Scientist: The difficulty with this site is that it is mixed. Leu58, Pro59 and Gly60 of the target form a greasy, nearly featureless loop. Beside them, Gly75 and Thr76 lead into a helix carrying Glu78, and Ile105 and Leu108 sit on another helix near Lys104. Asp121 adds a negative charge at the tail. A binder has to bury oily surface without stranding those charges. The target is the Gll0240 protein from Gloeobacter, perhaps one domain of it, and the binder is a nanobody. Both chains are numbered sequentially as shown, not by an antibody scheme.

Target: MSAANHRILCTALAAALSLAACGAPKYQPNNRTLPVSKAEYGERWPLAVQSGALDCPLPGAVVLKADGKTYALNGTAESTAKYQLVDGILTANPSGGKVDSQTKIALLQPLVDAGLQLCTD

Starting nanobody: DVQLVESGGGLVQPGGSLRLSCAASESIFGNYPMAWYRQGPGEQRELVAVIISPRYIYYADSVKGRFTISRDNAKNMVYLLMSNLRPEDTAVYYCNRDGWPPWGQGTQVTVSS

Folding the sequences together gives this model.
């Protein structure tokens, strides 16, 4: 089982999908998502959903696809205004209201760090 | 705790150029994303550009072809070179790592004839 697949995909997938082989454009999405789950993360899982898929649709913007919705996990993703706010699915936020950013950073950091690997080669 | 200080703003005429600088108080990790945002009068803060590395850069549609983001990790600097400036580029410009507070004081760019 190859755990390093997302790191080497730039050369293989980008070359297969574009005219510009290894001299590819400035941004090359790897076209992969990363499955994540409560079972994998245990007590550090911060979300009410049980699983989802991480993605980096724009450089530096980390999102989670879960239950047919796409949630912004970091400020870069949130500032695009294209994604659902994560606040309503944080287990530490039973009221569903706005959660301050420092709290979201602390809760989401393990998922954001994993998702940022999808933004790089 | 990394602090980011923006500089290089000023008053310019339409079509002019400015280079903004963002100085970090500590070393910036090599592939960690760094971004410029701006907030115009009465507007929400908007994402302008993000750089992860020279090969992974994003620009908002409104600035593509006119703005260039770059970074110098050895100097703990991020830059925004702004060319062909327009009145709608008037805003306070901020750099940020996570896109969430805290925000620095920013640097004012005013494009006016």

Colleague: Everything we can say here is computed: the structures are models, the rankings come from a model's score of the interface, and nothing has been measured. Whether any of these designs truly binds is unknown.

Scientist: Then take the starting design as the template. The first edit is M34V + I52F. Met34, in CDR1, has no steady contact with the target, while Ile52, in CDR2, lies against the target's Pro59, Cys119 and Thr120. Does a bigger, aromatic residue at 52 matter?

Colleague: The predicted effect is close to neutral, so the template stays as it was. Phe52 rests on Leu116 and Cys119 instead, and Val34 still touches nothing steadily. Tyr32 and Tyr56 of the binder gain hydrogen bonds, to Gln109 and to the backbone of Thr120. Perhaps one greasy contact is simply traded for another.

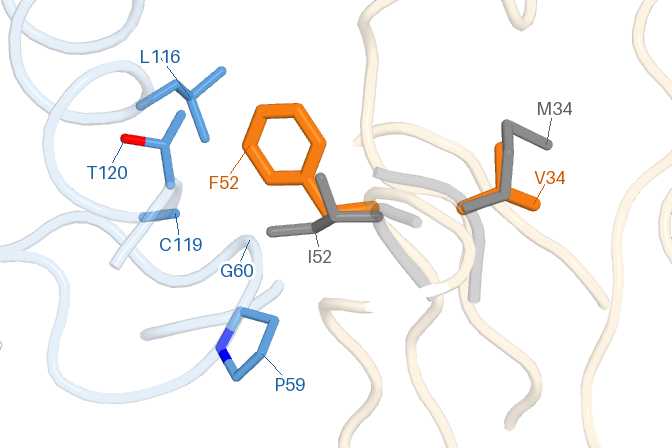
Close-up of M34V + I52F, with the old side chains gray, the new ones orange, and the target's Pro59, Gly60, Leu116, Cys119 and Thr120 blue. In every panel, a dashed line is a polar contact in that particular model; a bond that most other predictions lack is treated as absent in the text.

Scientist: Now CDR3, with G99K + P101L. Gly99 only grazes the target's Gly75 and Thr76, and Pro101 offers a hydrogen bond from its backbone to Gln102. What do a positive charge and a greasy side chain do there?

Colleague: Together they are predicted to boost binding, and both carry forward into the template. Lys99 forms a salt bridge with the target's Glu78 and lies against Gly75, while Leu101 packs on Ile105. Opposite charges and matched greasy surfaces plausibly explain the gain, but the pair was tested together, so neither edit can claim it.

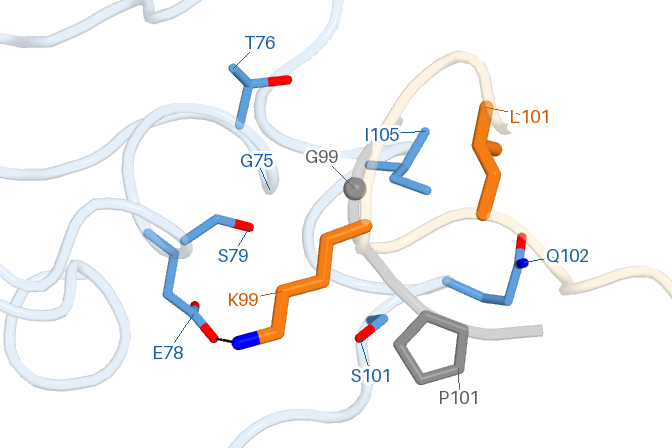
Close-up of G99K + P101L, with the target's Gly75, Thr76, Glu78, Ser79, Ser101, Gln102 and Ile105.

Scientist: Next is Y58E + W100A. Tyr58, in CDR2, covers the target's Leu58 and Pro59. Trp100, in CDR3, spans Leu73, Asn74, Gly75, Glu78, Ser101, Lys104, Ile105 and Leu108, with a hydrogen bond to Glu78. How does the design fare with both aromatics gone?

Colleague: It scores far below the template, which stands. The model no longer places the nanobody with confidence, so there are no new contacts to trust. A likely reason is that two broad aromatic surfaces vanish at once, though the pair doesn't say which loss weighs more.

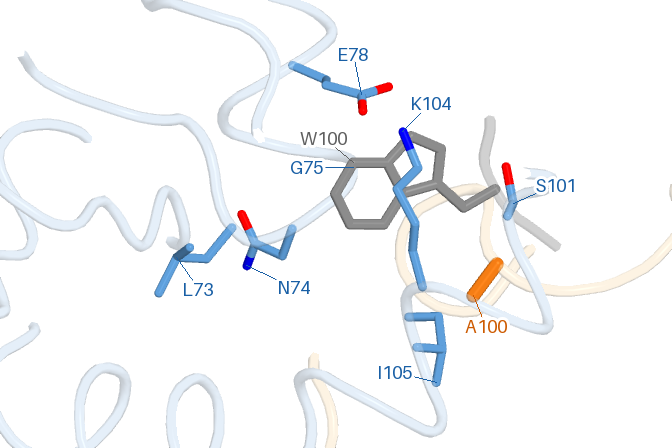
Close-up of W100A, with the target's Leu73, Asn74, Gly75, Glu78, Ser101, Lys104 and Ile105.

Scientist: V50D is a single edit. Val50, at the start of CDR2, makes only light contact with the target's Pro59 and Thr76. Can an acid sit there?

Colleague: It is expected to hurt binding badly, and the template keeps Val50. The modelled pose becomes unreliable. My inference is that a negative charge is poorly suited to a spot beside Pro59, which offers nothing to balance it.

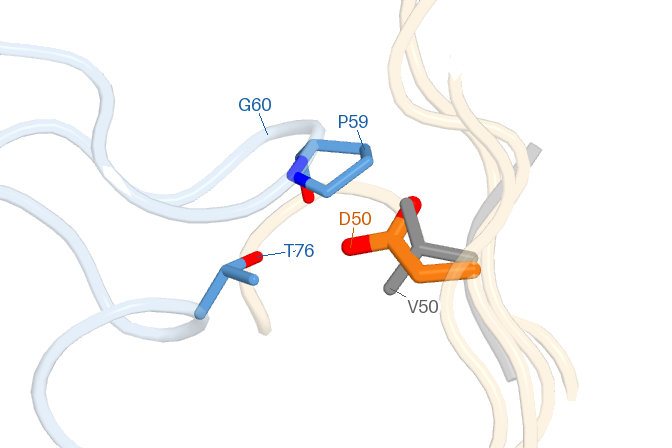
Close-up of V50D, laid onto the earlier design's pose, with the target's Pro59, Gly60 and Thr76.

Scientist: What about R55W + D98T? Arg55, in CDR2, paired with the target's Asp121 in the starting model but has no steady contact in the current template. Asp98, in CDR3, lies on Asn74 and Gly75, and its side chain hydrogen-bonds to the backbone of Gly75 and Thr76.

Colleague: The predicted effect is strongly negative, so neither edit is kept. Again the model finds no placement it trusts. Thr98 lacks the charge of Asp98 and may not replace its hydrogen bonds, but R55W came along with it, so the blame can't be assigned.

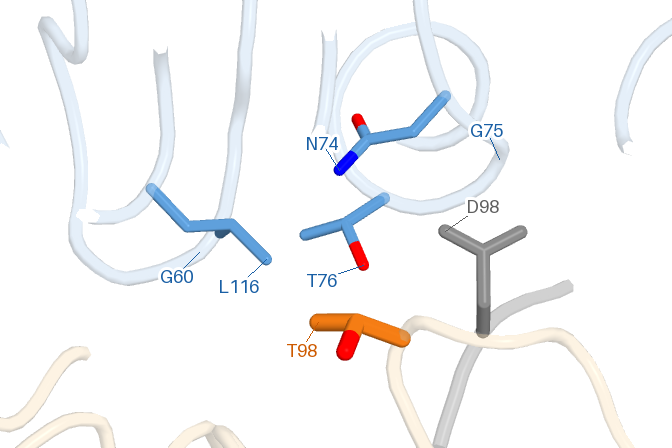
Close-up of D98T, laid onto the earlier design's pose, with the target's Gly60, Asn74, Gly75, Thr76 and Leu116.

Scientist: Then P33R + I52S. Pro33, in CDR1, sits against the target's Gly60 and Leu116, and Ile52 against Pro59 and Cys119. Both edits make a greasy position more polar.

Colleague: This design also scores far below the template, which is unchanged. No dependable interface survives in the model. Swapping two greasy contacts for a charge and a small polar group probably costs buried surface, but the two edits can't be separated.

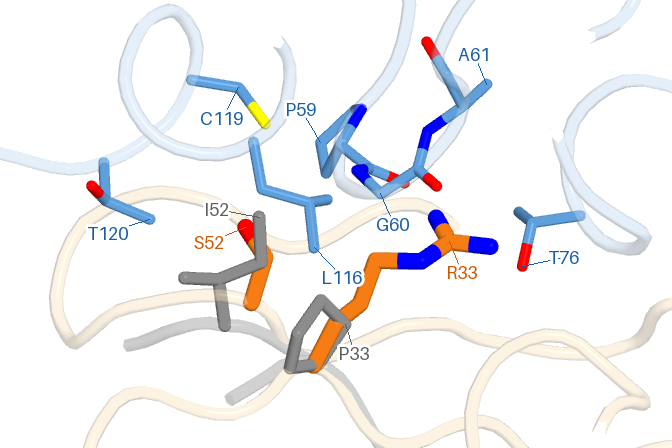
Close-up of P33R + I52S, laid onto the earlier design's pose, with the target's Pro59, Gly60, Ala61, Thr76, Leu116, Cys119 and Thr120.

Scientist: I52F comes back, this time alone and on a template that carries Lys99 and Leu101. Ile52 still touches Pro59 and Cys119. Is it neutral again?

Colleague: No, here it is predicted to diminish binding sharply, and Ile52 stays. Phe52 does reach Pro59, Cys119 and Thr120, so it gains a contact of its own, but Pro33 loses its hold on Leu116. The larger ring may crowd its surroundings. The earlier neutral result came with M34V and a different CDR3, so an edit's effect can depend on its background.

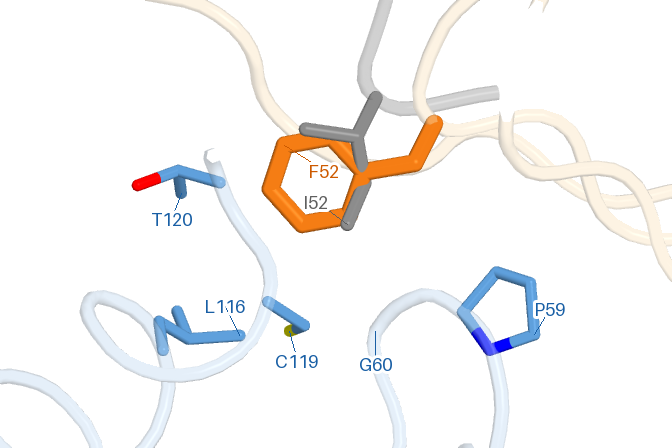
Close-up of I52F, with the target's Pro59, Gly60, Leu116, Cys119 and Thr120.

Scientist: V50S + Y58M changes two CDR2 positions. Val50 brushes Pro59 and Thr76, and Tyr58 covers Leu58 and Pro59. Could a small polar residue and a flexible greasy one do the same work?

Colleague: They are expected to hurt, and by a wide margin; the template holds. Ser50 gains a hydrogen bond to the backbone of Pro59, but Met58 keeps only Pro59 and lets go of Leu58. Elsewhere, Tyr37 of the binder loses its hydrogen bond to Ser79. The likeliest reading is that one new polar contact doesn't repay the lost greasy cover.

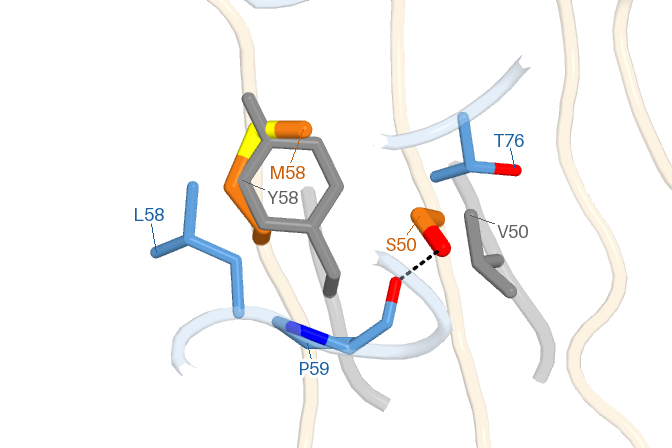
Close-up of V50S + Y58M, with the target's Leu58, Pro59 and Thr76.

Scientist: N31L + R55I puts greasy side chains at two places, Asn31 in CDR1 and Arg55 in CDR2, where the template shows no steady contact. Does that change anything?

Colleague: A great deal: the design scores far below the template, so both original residues remain. Leu31 still finds no partner, and Ile55 only skims Asp121. The contacts don't explain so large a drop.

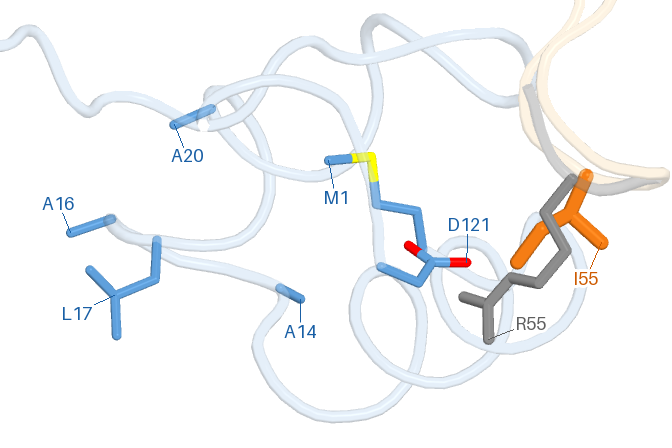
Close-up of R55I, with the target's Met1, Ala14, Ala16, Leu17, Ala20 and Asp121.

Scientist: P33L tests Pro33 by itself. The proline rests on Gly60 and Leu116, and leucine is also greasy.

Colleague: Even so, the predicted effect is strongly negative, and Pro33 stays. The model loses its confident placement. Since leucine is greasy too, polarity alone can't be the issue; the longer side chain may not fit so close to the target, which would also suit the poor result with arginine here.

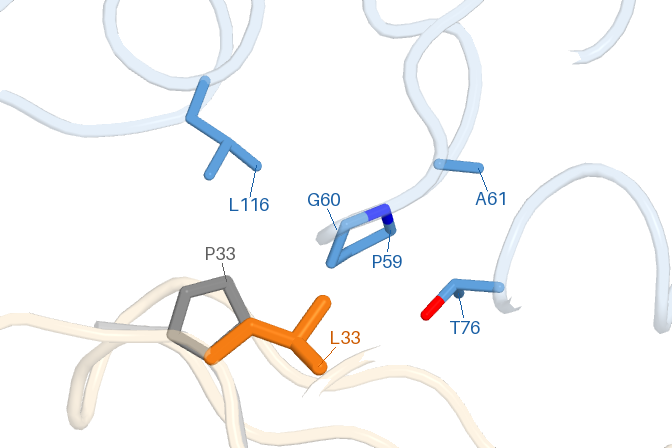
Close-up of P33L, laid onto the earlier design's pose, with the target's Pro59, Gly60, Ala61, Thr76 and Leu116.

Scientist: In CDR3 there is W100F + P102L. Trp100 has the broad contacts described before, plus its hydrogen bond to Glu78, while Pro102 has no steady contact. Is a smaller aromatic enough?

Colleague: Not in this pairing, which is predicted to diminish binding severely. The template is kept, and the variant's pose is too uncertain to read. Phenylalanine offers less surface than tryptophan, which may contribute, but P102L clouds the comparison.

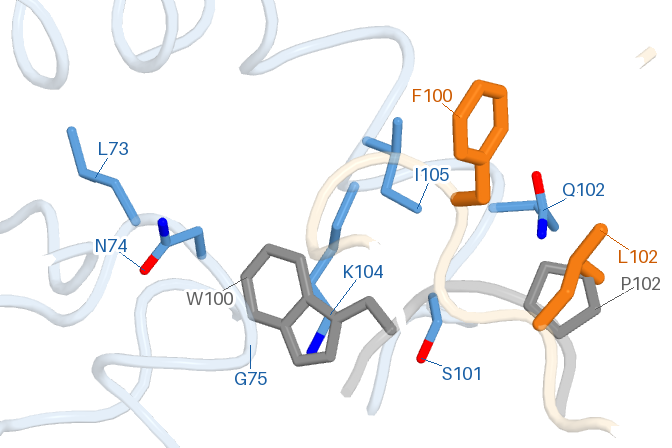
Close-up of W100F + P102L, laid onto the earlier design's pose, with the target's Leu73, Asn74, Gly75, Ser101, Gln102, Lys104 and Ile105.

Scientist: Y32D changes a CDR1 residue with no steady target contact in the current template. Is Tyr32 free to vary?

Colleague: Apparently not to aspartate: the design scores far below the template, and Tyr32 remains. The model offers no trustworthy new interface, and Tyr32's missing contacts give no explanation for the loss.

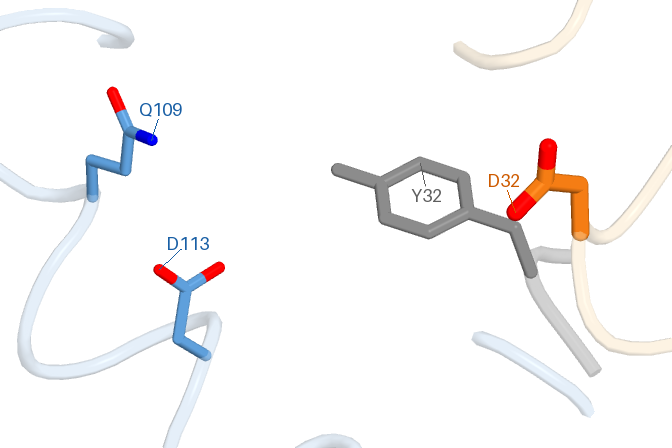
Close-up of Y32D, with the target's Gln109 and Asp113.

Scientist: N31L + Y58H returns to two familiar positions. Asn31 has no steady partner, and Tyr58 lies over Leu58 and Pro59. Can histidine stand in for tyrosine?

Colleague: The pair is expected to hurt heavily, so the template doesn't move. Neither new side chain is placed reliably. Histidine is smaller and more polar than tyrosine, which may suit this greasy loop less well, though N31L could share the blame.

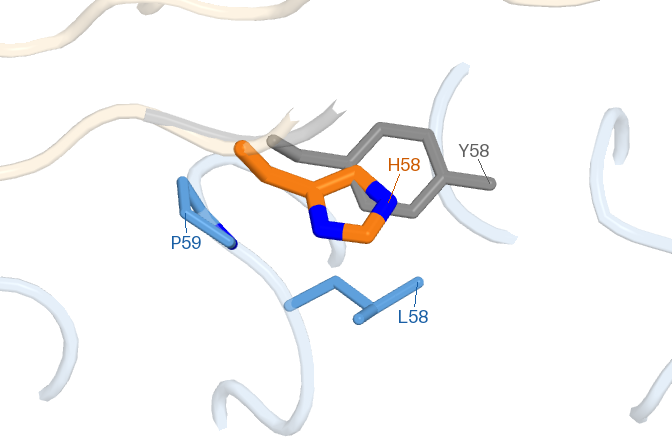
Close-up of Y58H, with the target's Leu58 and Pro59.

Scientist: V50I adds just a little greasy bulk where Val50 grazes Pro59 and Thr76. Does so small an edit register?

Colleague: It does. V50I is predicted to boost binding, and Ile50 joins Lys99 and Leu101 in the template. Ile50 now packs properly on Pro59 and Thr76, where valine only brushed them. The edit stands alone, so the gain is its own, and the extra greasy surface is the probable cause.

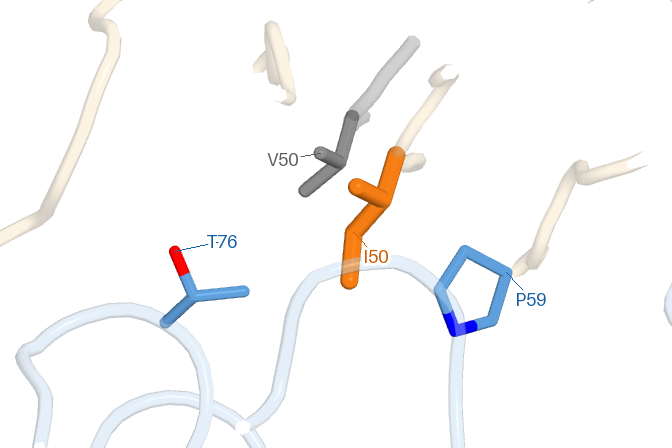
Close-up of V50I, with the target's Pro59 and Thr76.

Scientist: W100F now comes without a partner. Trp100 still spans the patch from Leu73 to Leu108 and hydrogen-bonds to Glu78.

Colleague: It scores far below the template, so Trp100 stays. This time the contacts can be read: Phe100 keeps Asn74, Gly75, Glu78, Ser101, Lys104 and Ile105, but loses Leu73, Leu108 and the hydrogen bond. Tyr32 picks up Leu116, which doesn't make up for it. Phenylalanine is smaller and has no polar group on its ring, which probably accounts for much of the loss.

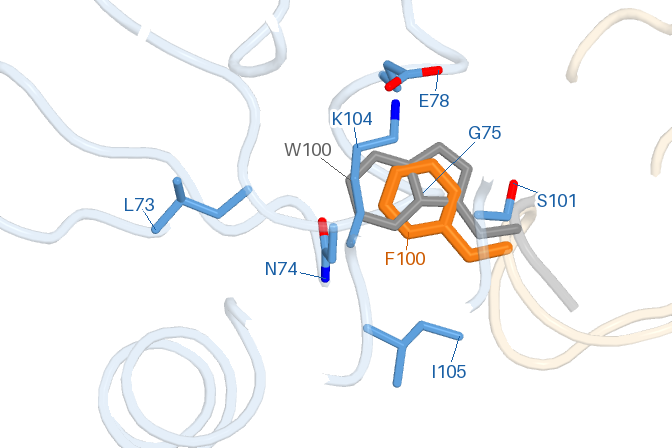
Close-up of W100F, with the target's Leu73, Asn74, Gly75, Glu78, Ser101, Lys104 and Ile105.

Scientist: Back in CDR2, consider I52L + Y56N. Ile52 touches Pro59 and Cys119, and Tyr56 lies across the target's Tyr27, Cys119, Thr120 and Asp121. Isn't that a lot of aromatic contact to give up?

Colleague: It is, yet the predicted effect is positive, and both edits enter the template. Leu52 keeps the same two partners. Asn56 packs on Pro59, and its side chain hydrogen-bonds to the backbone of Cys119, while Tyr58 also reaches Lys82. That polar contact may offset the lost ring, but the edits can't be credited separately.

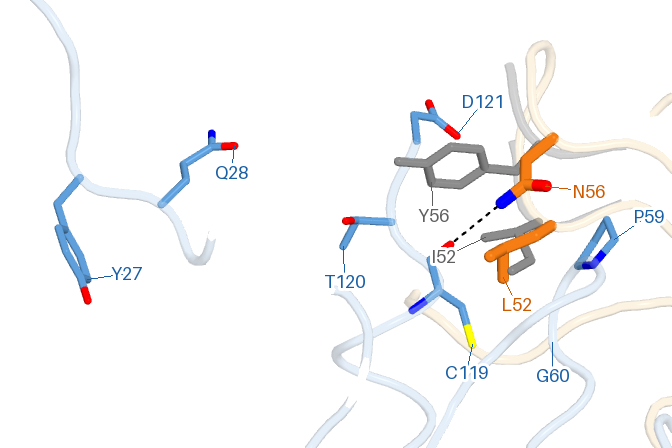
Close-up of I52L + Y56N, with the target's Tyr27, Gln28, Pro59, Gly60, Cys119, Thr120 and Asp121.

Scientist: And N56Q + R97K? Asn56 has the contacts you just gave, and Arg97, in CDR3, barely meets Thr76. Both edits keep the general chemistry.

Colleague: The design scores level with the template, so neither edit is adopted. Gln56 retains Pro59 and the hydrogen bond to the backbone of Cys119, and adds Asp121. Lys97 grazes Thr76 just as arginine did. Similar chemistry giving a similar result is a reasonable reading.

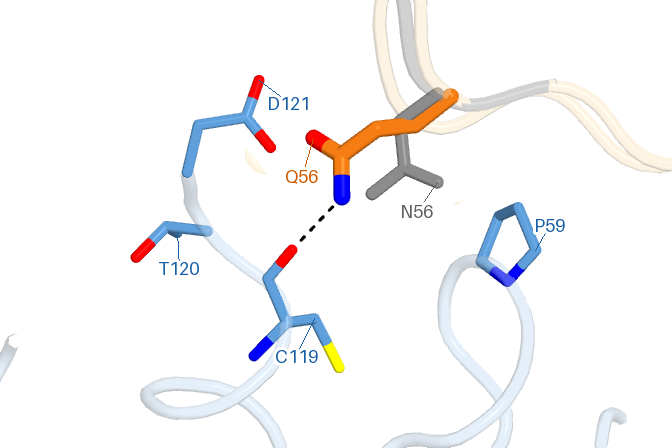
Close-up of N56Q, with the target's Pro59, Cys119, Thr120 and Asp121.

Scientist: So which design ends up on top?

Colleague: The template carrying G99K, P101L, V50I, I52L and Y56N. It scores far above the starting design, and its predicted interface is confident.

Best design: DVQLVESGGGLVQPGGSLRLSCAASESIFGNYPMAWYRQGPGEQRELVAIILSPRNIYYADSVKGRFTISRDNAKNMVYLLMSNLRPEDTAVYYCNRDKWLPWGQGTQVTVSS

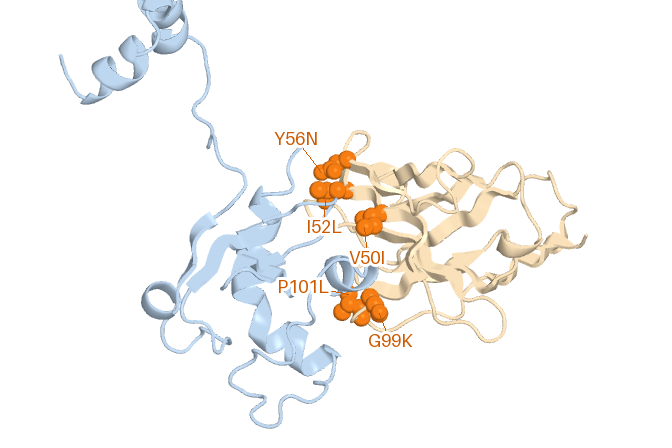
The whole final complex, with the target pale blue, the binder pale orange, and the side chains that differ from the start shown as orange spheres.

Scientist: What does this target want from a binder, then?

Colleague: The predictions favor a large aromatic anchor at 100. Tryptophan covers the patch from Leu73 to Leu108 and bonds to Glu78, and even phenylalanine falls well short. Beside it, they favor a positive charge at 99 to meet Glu78, and aspartate at 98, whose side chain bonds to the backbone of Gly75 and Thr76. The evidence for both is softer, because each was changed only alongside another edit. The same goes for Leu101, whose packing on Ile105 isn't among the final model's main contacts.

Against the Pro59 loop, they favor greasy side chains of the right size: isoleucine at 50, where aspartate fails, and leucine at 52, where phenylalanine is neutral at best. Proline suits 33, and both larger replacements do badly. Tyrosine looks best kept at 58, though it was never changed alone. At 56, a modest polar side chain that reaches the backbone of Cys119 seems to serve, as asparagine or glutamine.

What to avoid is acid or extra bulk against that loop, and any trimming of Trp100. Nor is a residue without visible contacts safe to change: Y32D alone is predicted to be very costly, and both designs with N31L fare badly, for reasons the contacts don't show.